# Designing a minibinder for an NlpC/P60 protein

The target is an NlpC/P60 domain-containing protein from Gammaproteobacteria.

Target sequence: MLVAAGCAQRPVVPAAGAVPEPGWGESRPQPRREQRRQLVAHAERMLGQPYRYGGESPQQGFDCSGLVYFSHRQLGIELPRTTRDQRRRSRAVPVQALQPGDLVFFDLSDTKTRHVGIYIGGGRFIHAPTSGKRVSVSSLDNPYWRRHLAGAGSFL

Starting binder: MSAEERLIRDMEEIVRRYFRERSRTSDPDVAMPVLDEFLSRVKRRLEAFLGEDVELDIDDGGPIFSAPNLSLRFIDDNTIELRVNGRVVRYVR

Predicted starting complex, target first:
């Protein structure tokens, strides 16, 4: 393998005969939009599962990043196991541009405790909250979650 | 009572309060502030013991705090372990 610079730009659409044909019915489902729906559906099926410290499966139960990890793995998407690395390695998303399937990251107060959930639209997210609780839906309209919202990202 | 014994006793009170308050609600939107308050109390108590600022940098599966002669961590959802100068104490719900 050679490490060579010298990038020759290829024309994106050089040939007149390579005209893209219209898809059936004007448009087709975009892969990202379908993946978003599938990811949310996988997370929704986990509602009610118990929180478990270090858990990443319905058999074990879930911690917050474990739910994110499991849901993405159902689509064949690899990602880091911890909340810290999930945030660092995700593609940053502006909070005002959140779409279902994006991740919402929270920092608790002065303790730098990290938390993550899966945004499902309408200001709501699914998460495995903490010990003794279950996978559930919370709202970014709740002042606690709004105050601690630290960013958003995506692996889609 | 030594500084370590006072820490062990005070941490017991902090942990038992957390377990008690955590059990009083099924609402995750209330439970998360309970966790946040617990960690704040831990931070302040560790600062008092060490005489310096403490940064809690908690990640999934990691300790609440870790230093060569002082650590605090979840063992599981119902057990928290304090290690201080070779002494090991577990607080069980």
């Amino acid at each position: 393998m050679l490490v060579a610079a010298g990038c020759a730009q290829r024309p994106v659409v050089p040939a007149a005969g390579a005209v893209p044909e219209p898809g059936w019915g004007e448009s087709r489902p975009q892969p990202r939009r379908e993946q978003r729906r599938q990811l949310v559906a996988h997370a929704e099926r986990m509602l009610g599962q118990p929180y478990r410290y270090g858990g990443e499966s319905p058999q074990q139960g879930f911690d917050c990043s474990g739910l994110v990890y499991f849901s993405h793995r159902q689509l064949g998407i690899e990602l880091p196991r911890t909340t810290r690395d999930q945030r660092r390695r995700s593609r940053a998303v502006p909070v005002q541009a959140l779409q279902p399937g994006d991740l919402v990251f929270f920092d608790l107060s002065d303790t730098k405790t990290r938390h993550v959930g899966i945004y499902i639209g309408g200001g709501r997210f699914i998460h495995a909250p903490t010990s003794g609780k279950r996978v559930s839906v919370s709202s970014l309209d709740n002042p606690y979650w709004r105050r601690h919202l630290a960013g958003a990202g995506s692996f889609l | 009572m030594s500084a370590e014994e006072r820490l062990i006793r005070d941490m017991e009170e902090i942990v038992r309060r957390y377990f008690r308050e955590r059990s009083r609600t099924s609402d995750p939107d209330v439970a998360m502030p309970v966790l946040d308050e617990f960690l704040s109390r831990v931070k302040r108590r560790l600062e008092a013991f060490l005489g310096e600022d403490v940064e809690l940098d908690i990640d999934d599966g990691g300790p609440i705090f870790s230093a060569p002669n002082l650590s605090l961590r979840f063992i599981d959802d119902n057990t928290i372990e304090l290690r201080v100068n070779g002494r090991v104490v577990r607080y069980v719900r």

All structures and binding effects here are model predictions, so experiments might show something different.

## The binder's second helix and the Asp77 loop

Does the Pro28Leu design bind the target more tightly than the starting binder? No; predicted binding is far weaker. The binder's Pro28, early in helix 2, rests against target Pro129, and with leucine the binder has no reliable placement. The compact, rigid ring may suit this spot better than a longer side chain.

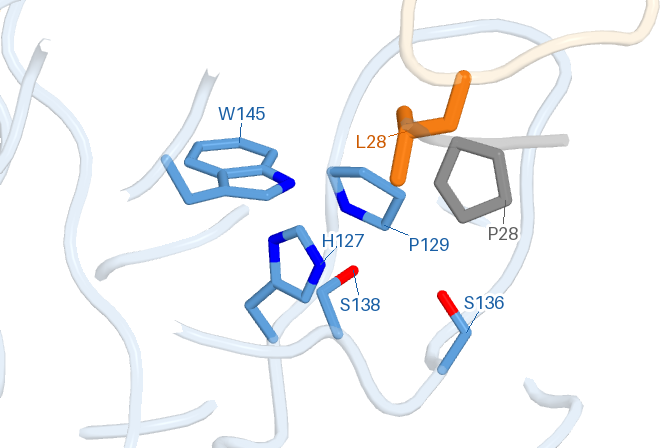
Pro28Leu near target Pro129 and Trp145, with the old side chain gray, the new one orange and target residues blue. Each close-up shows one of several predicted models, with close polar atoms joined by dashes; the discussion ignores those that don't recur across predictions.

Would Asp77Tyr tighten or loosen the grip on the target? Loosen it, the model predicts. The binder's Asp77 lies against target Tyr53 and Ser131, hydrogen-bonding to the serine and to the tyrosine's backbone. The new complex is too uncertain to read, but a bulky ring probably cannot reproduce those bonds.

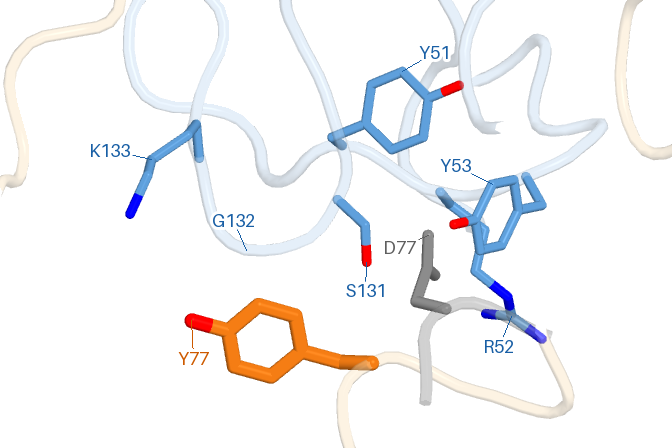
Asp77Tyr near target Arg52, Tyr53 and Ser131.

If the starting binder acquires Asp29Pro/Lys43Arg, which way does binding move? Downward, by prediction. In helix 2, Asp29 hydrogen-bonds to target Ser138, Asn142 and Trp145, whereas proline only leans on the last two. Arg43 turns a faint contact with target Asp110 into a salt bridge, but binder Arg22 loses its bond to target Lys133. The lost bonds plausibly outweigh the gain, though neither change is tested alone.

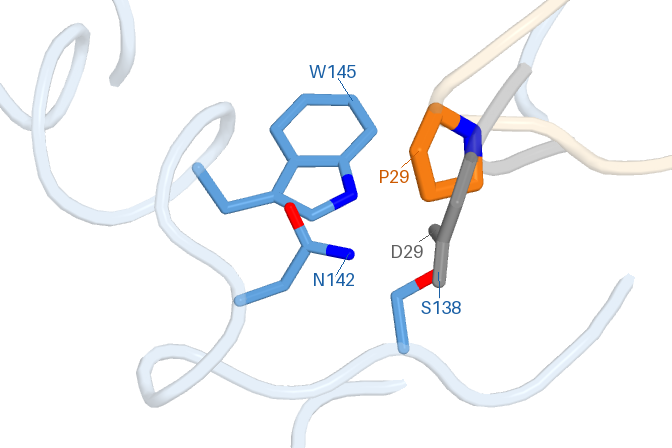
Asp29Pro beside target Ser138, Asn142 and Trp145.

## The binder's loop from Asp57 to Gly62

Does Asp57Gly raise, lower or preserve binding? It lowers predicted binding sharply. The binder's Asp57 forms salt bridges with target Arg84 and Arg114, and with glycine no dependable pose emerges. Removing the charge and making the loop more flexible could both contribute.

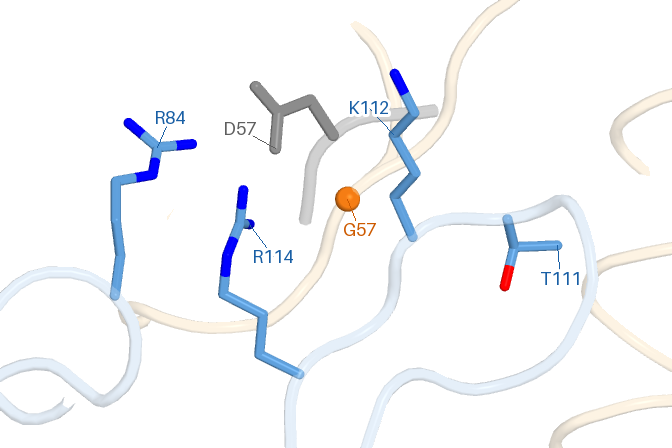
Asp57Gly laid onto the earlier pose, near target Arg84 and Arg114.

Does the Asp59Trp design bind more tightly than the starting binder? No; its computed binding is weaker. Binder Asp59 touches target Thr82 and holds Arg84 by a salt bridge and a bond to its backbone. Tryptophan instead lodges among target Tyr51, Cys64, Leu108 and Thr113 to His115, while binder Ile58 loses its backbone bond to target Arg114. The new packing apparently fails to repay the disruption.

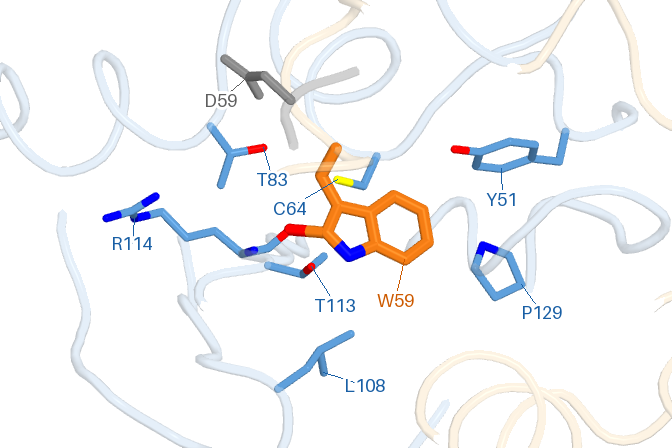
Asp59Trp near target Tyr51, Cys64 and Arg114, with the old binder laid onto the new pose.

Would Gly62Ala tighten or loosen the grip? Neither, according to the model. Both residues bond to target Tyr53 through their backbone, which may explain the tolerance despite some contacts lost elsewhere. The starting binder remains the current lead.

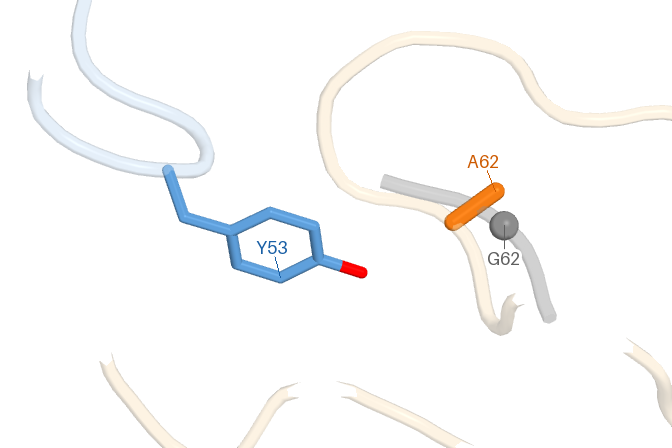
Gly62Ala beside target Tyr53.

## The binder's helices and second strand

If the current lead acquires Arg22Asn/Ser26Val, which way does binding move? Upward, by prediction, and both changes are carried forward. Arg22, in helix 1, rests on target Ser131 and bonds through its backbone to target Lys133. Asparagine keeps that bond and adds hydrogen bonds to Lys133 and the Ser131 backbone. Binder loop position 26 only grazes Lys133 either way. The short amide seems the likelier contributor, but the pair is never separated.

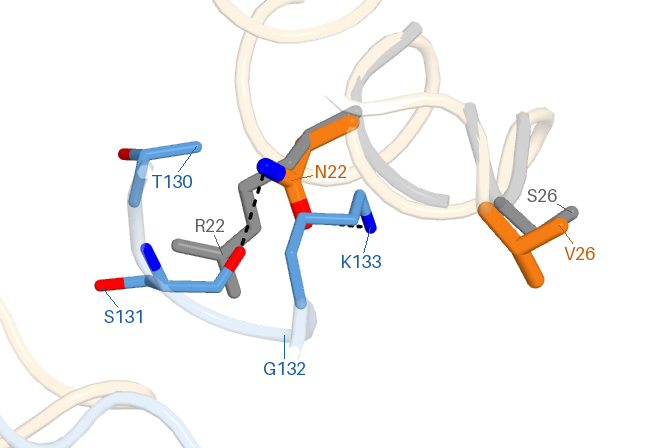
Arg22Asn/Ser26Val near target Ser131 and Lys133.

Does Asp36Trp/Leu56Met raise, lower or preserve binding? It lowers modelled binding greatly. Asp36, in helix 2, hydrogen-bonds to target Ser109 and Tyr144, and the binder's loop residue Leu56 touches target Thr111. The altered binder cannot be placed with confidence. A large ring in a small polar residue's place is the natural suspect, although methionine may share the blame.

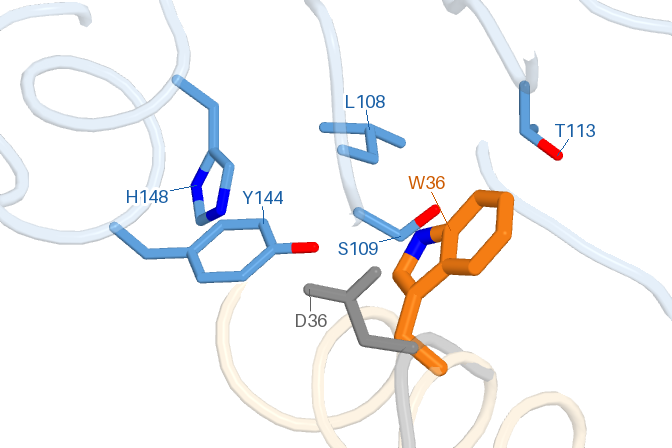
Asp36Trp near target Leu108, Ser109 and Tyr144.

Does the Leu56Phe/Phe74Trp design bind more tightly than the current lead? Yes, it is predicted to, and it becomes the lead. Binder position 56 still meets target Thr111, and position 74, in strand 2, still meets target Tyr53, perhaps more fully with larger side chains. Binder Ile58 gains contact with target Thr113 and a backbone-to-backbone bond with Arg114, while binder Asp59 gives up its salt bridge.

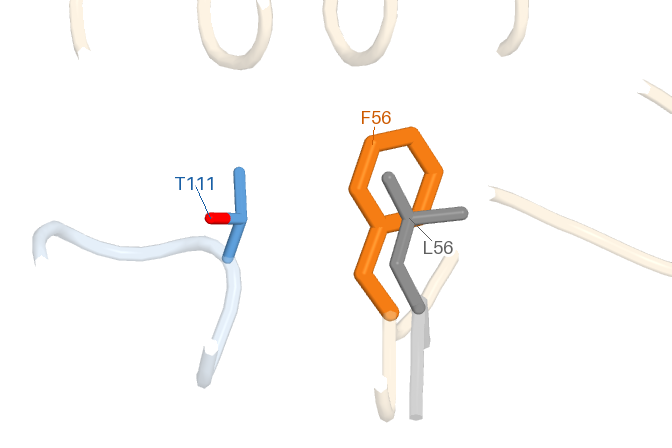
Leu56Phe beside target Thr111.

Would the reversal Trp74Phe tighten or loosen the grip? Loosen it, in the model. Either ring touches target Tyr53, but this single change shows that tryptophan contributes, possibly through its broader face. Binder Asp36 also loses its contacts with target Tyr144, for no evident reason.

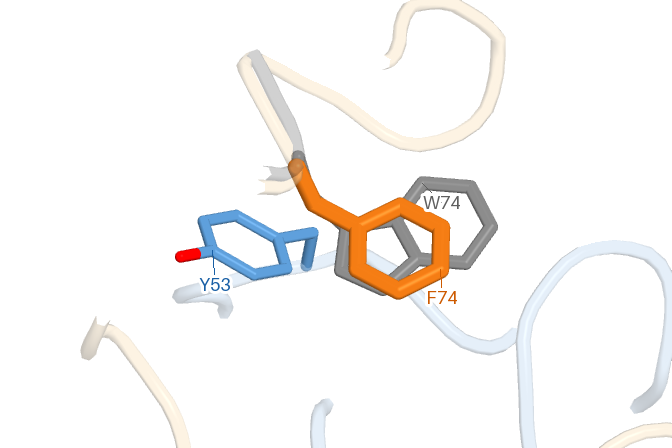
Trp74Phe beside target Tyr53.

If the current lead acquires Ile75Val, where does binding move? Probably nowhere; the prediction stays flat. Both side chains merely brush target Tyr53 from strand 2, so one carbon fewer seems to matter little. Isoleucine stays.

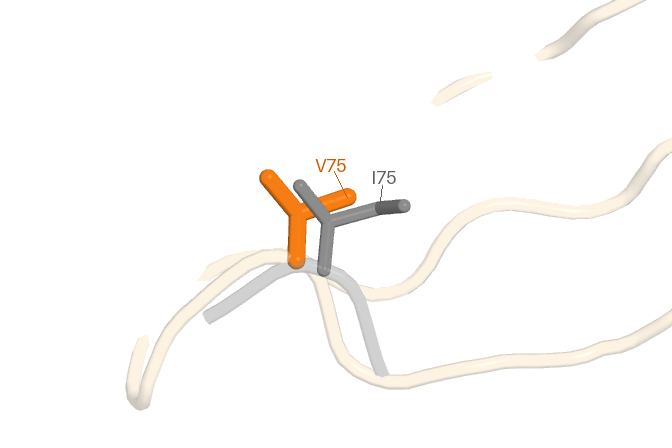
Ile75Val, with no target residue near enough to draw.

## The binder's acidic loop

Does Asp59Glu raise, lower or preserve binding? It lowers predicted binding. In the current lead, Asp59 hydrogen-bonds to target Thr82 and the backbone of Thr83 and Arg84. Glutamate trades these bonds for salt bridges with target Arg84 and Arg114, and binder Ile58 and Asp60 lose bonds to the target's backbone. Aspartate's short reach appears to matter more than added charge pairing.

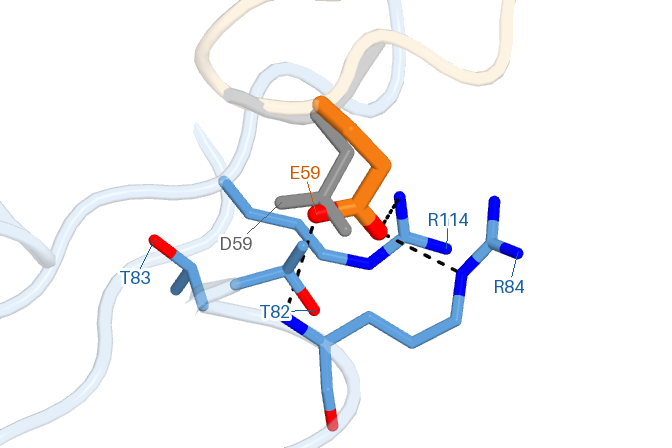
Asp59Glu among target Thr82, Thr83, Arg84 and Arg114.

Does the Lys43Glu/Asp60Ile design bind more tightly than the current lead? No; computed binding is much weaker. Binder Asp60 hydrogen-bonds to target Ser65 and Thr83 despite sitting near the like-charged target Asp63. Isoleucine removes that repulsion, but also the bonds. In helix 2, glutamate loses Lys43's light contact with target Asp110 and Thr111, and may be repelled by the former. Either change could be costly.

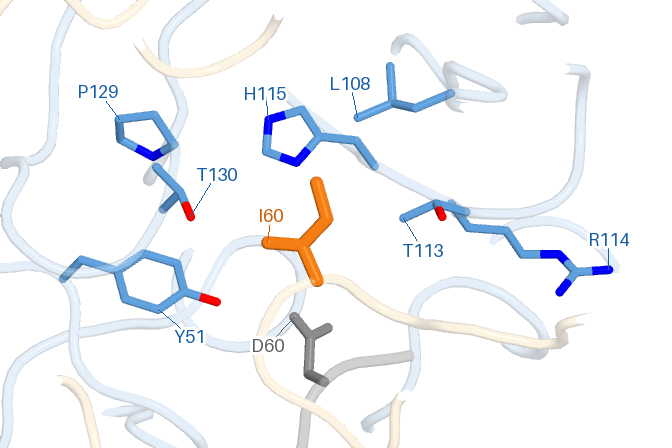
Asp60Ile near target Tyr51, Arg114 and His115, with the old binder laid onto the new pose.

## The binder's second helix and the interface rim

Would Met32Ile/Trp74Phe tighten or loosen the grip? The model expects it to loosen. Binder Met32 nestles among target His115, Pro129, Thr130, Tyr144 and Trp145, and branched isoleucine exchanges His115 for Leu108. Binder Phe74 still touches target Tyr53. Since Trp74Phe alone already lowers predicted binding, isoleucine's own effect is unclear.

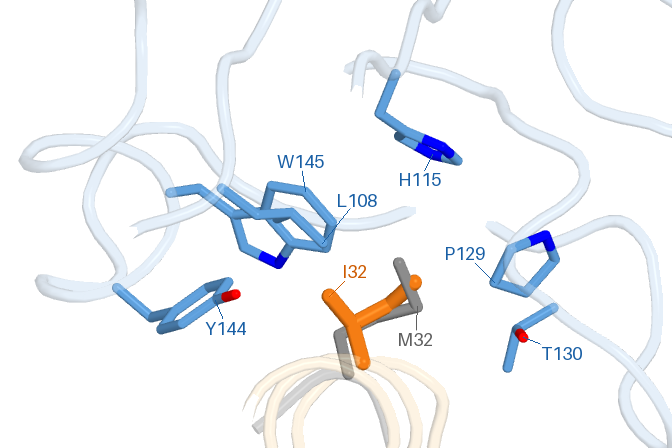
Met32Ile among target Leu108, His115, Pro129, Tyr144 and Trp145.

If the current lead acquires Pro33Ile, which way does binding move? Upward, in the prediction, and this design takes the lead. Both residues lie against target Tyr144, so the contacts do not explain the gain. Proline lacks the backbone hydrogen that helices use for bonding, and replacing it may let helix 2 settle better.

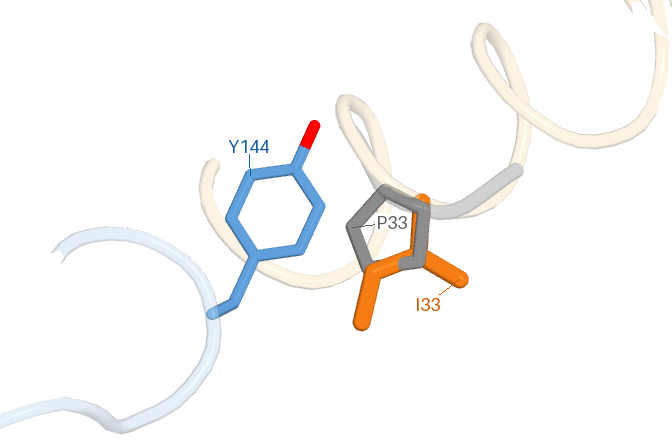
Pro33Ile beside target Tyr144.

Does Asp76Asn raise, lower or preserve binding? It preserves modelled binding and is not kept. Acid and amide alike only skim target Tyr53 from strand 2, suggesting that this charge is dispensable.

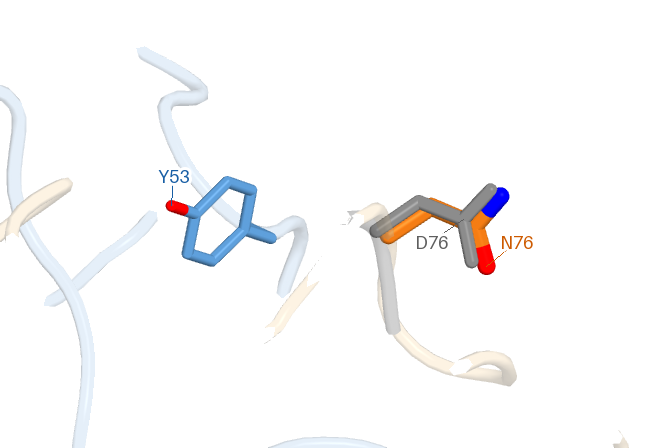
Asp76Asn near target Tyr53.

Does the Val26Ala/Asp76Asn design bind more tightly than the current lead? No, predicted binding is essentially unchanged, and the lead stands. Binder positions 26 and 76 hardly reach target Lys133 and Tyr53, respectively, before or after. That valine is expendable supports the idea that Asn22 drove the earlier gain.

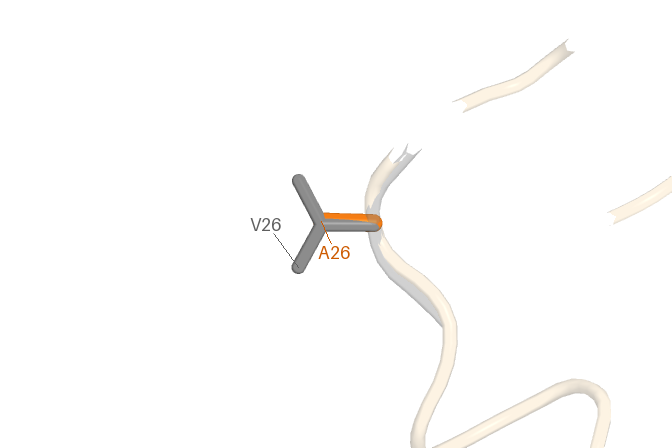
Val26Ala, with no target residue close enough to show.

Would Ile33Ser tighten or loosen the grip? Neither, the model suggests, so isoleucine stays. Serine scarcely reaches target Tyr144, while binder Asp29 gains packing against target Trp145. Since a small polar residue does about as well, the benefit at position 33 probably comes from removing proline.

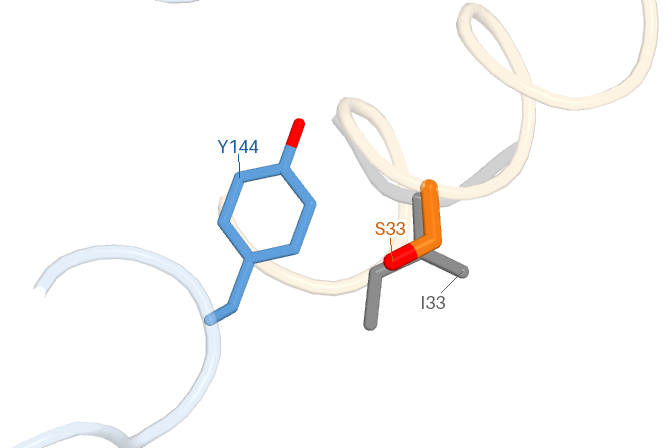
Ile33Ser beside target Tyr144.

## The whole interface

The best design overall carries Arg22Asn/Ser26Val/Pro33Ile/Leu56Phe/Phe74Trp and is predicted to bind far better than the starting binder.

Final binder: MSAEERLIRDMEEIVRRYFRENSRTVDPDVAMIVLDEFLSRVKRRLEAFLGEDVEFDIDDGGPIFSAPNLSLRWIDDNTIELRVNGRVVRYVR

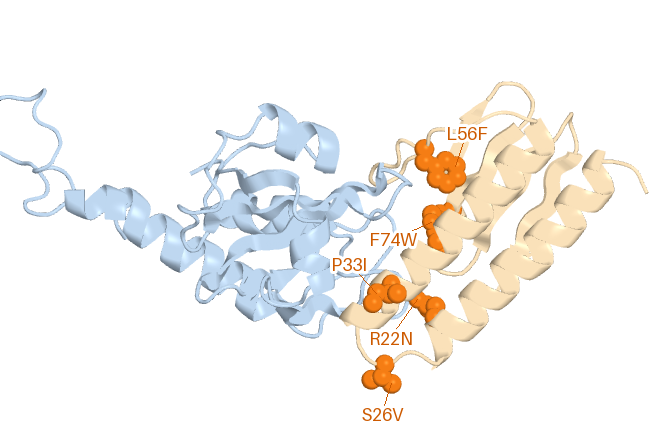
The final complex, with the target pale blue, the binder pale orange and side chains that differ from the start as orange spheres.

The predictions favor a binder loop of short acidic side chains: Asp57 pairing with target Arg84 and Arg114, and Asp59 and Asp60 hydrogen-bonding around target Ser65 and Thr82 to Arg84. Against target Tyr53 they favor the binder's broad Trp74 ring and polar Asp77. Binder Asn22, facing target Ser131 and Lys133, and binder Phe56, on target Thr111, also fit, though each is supported only as part of a pair.

Along the binder's helix 2, the favored pattern is compact Pro28, hydrogen-bonding Asp29 and Asp36, hydrophobic Met32 beside target Tyr144 and Trp145, and isoleucine or serine in place of proline at 33. The evidence for positions 29, 32 and 36 comes from contacts and paired changes only. Binder positions 26, 62, 75 and 76 tolerate the modest changes tried.

Above all, the predictions argue against replacing the binder's well-bonded aspartates with bulky, nonpolar or even slightly longer residues, including those that offer new packing or salt bridges.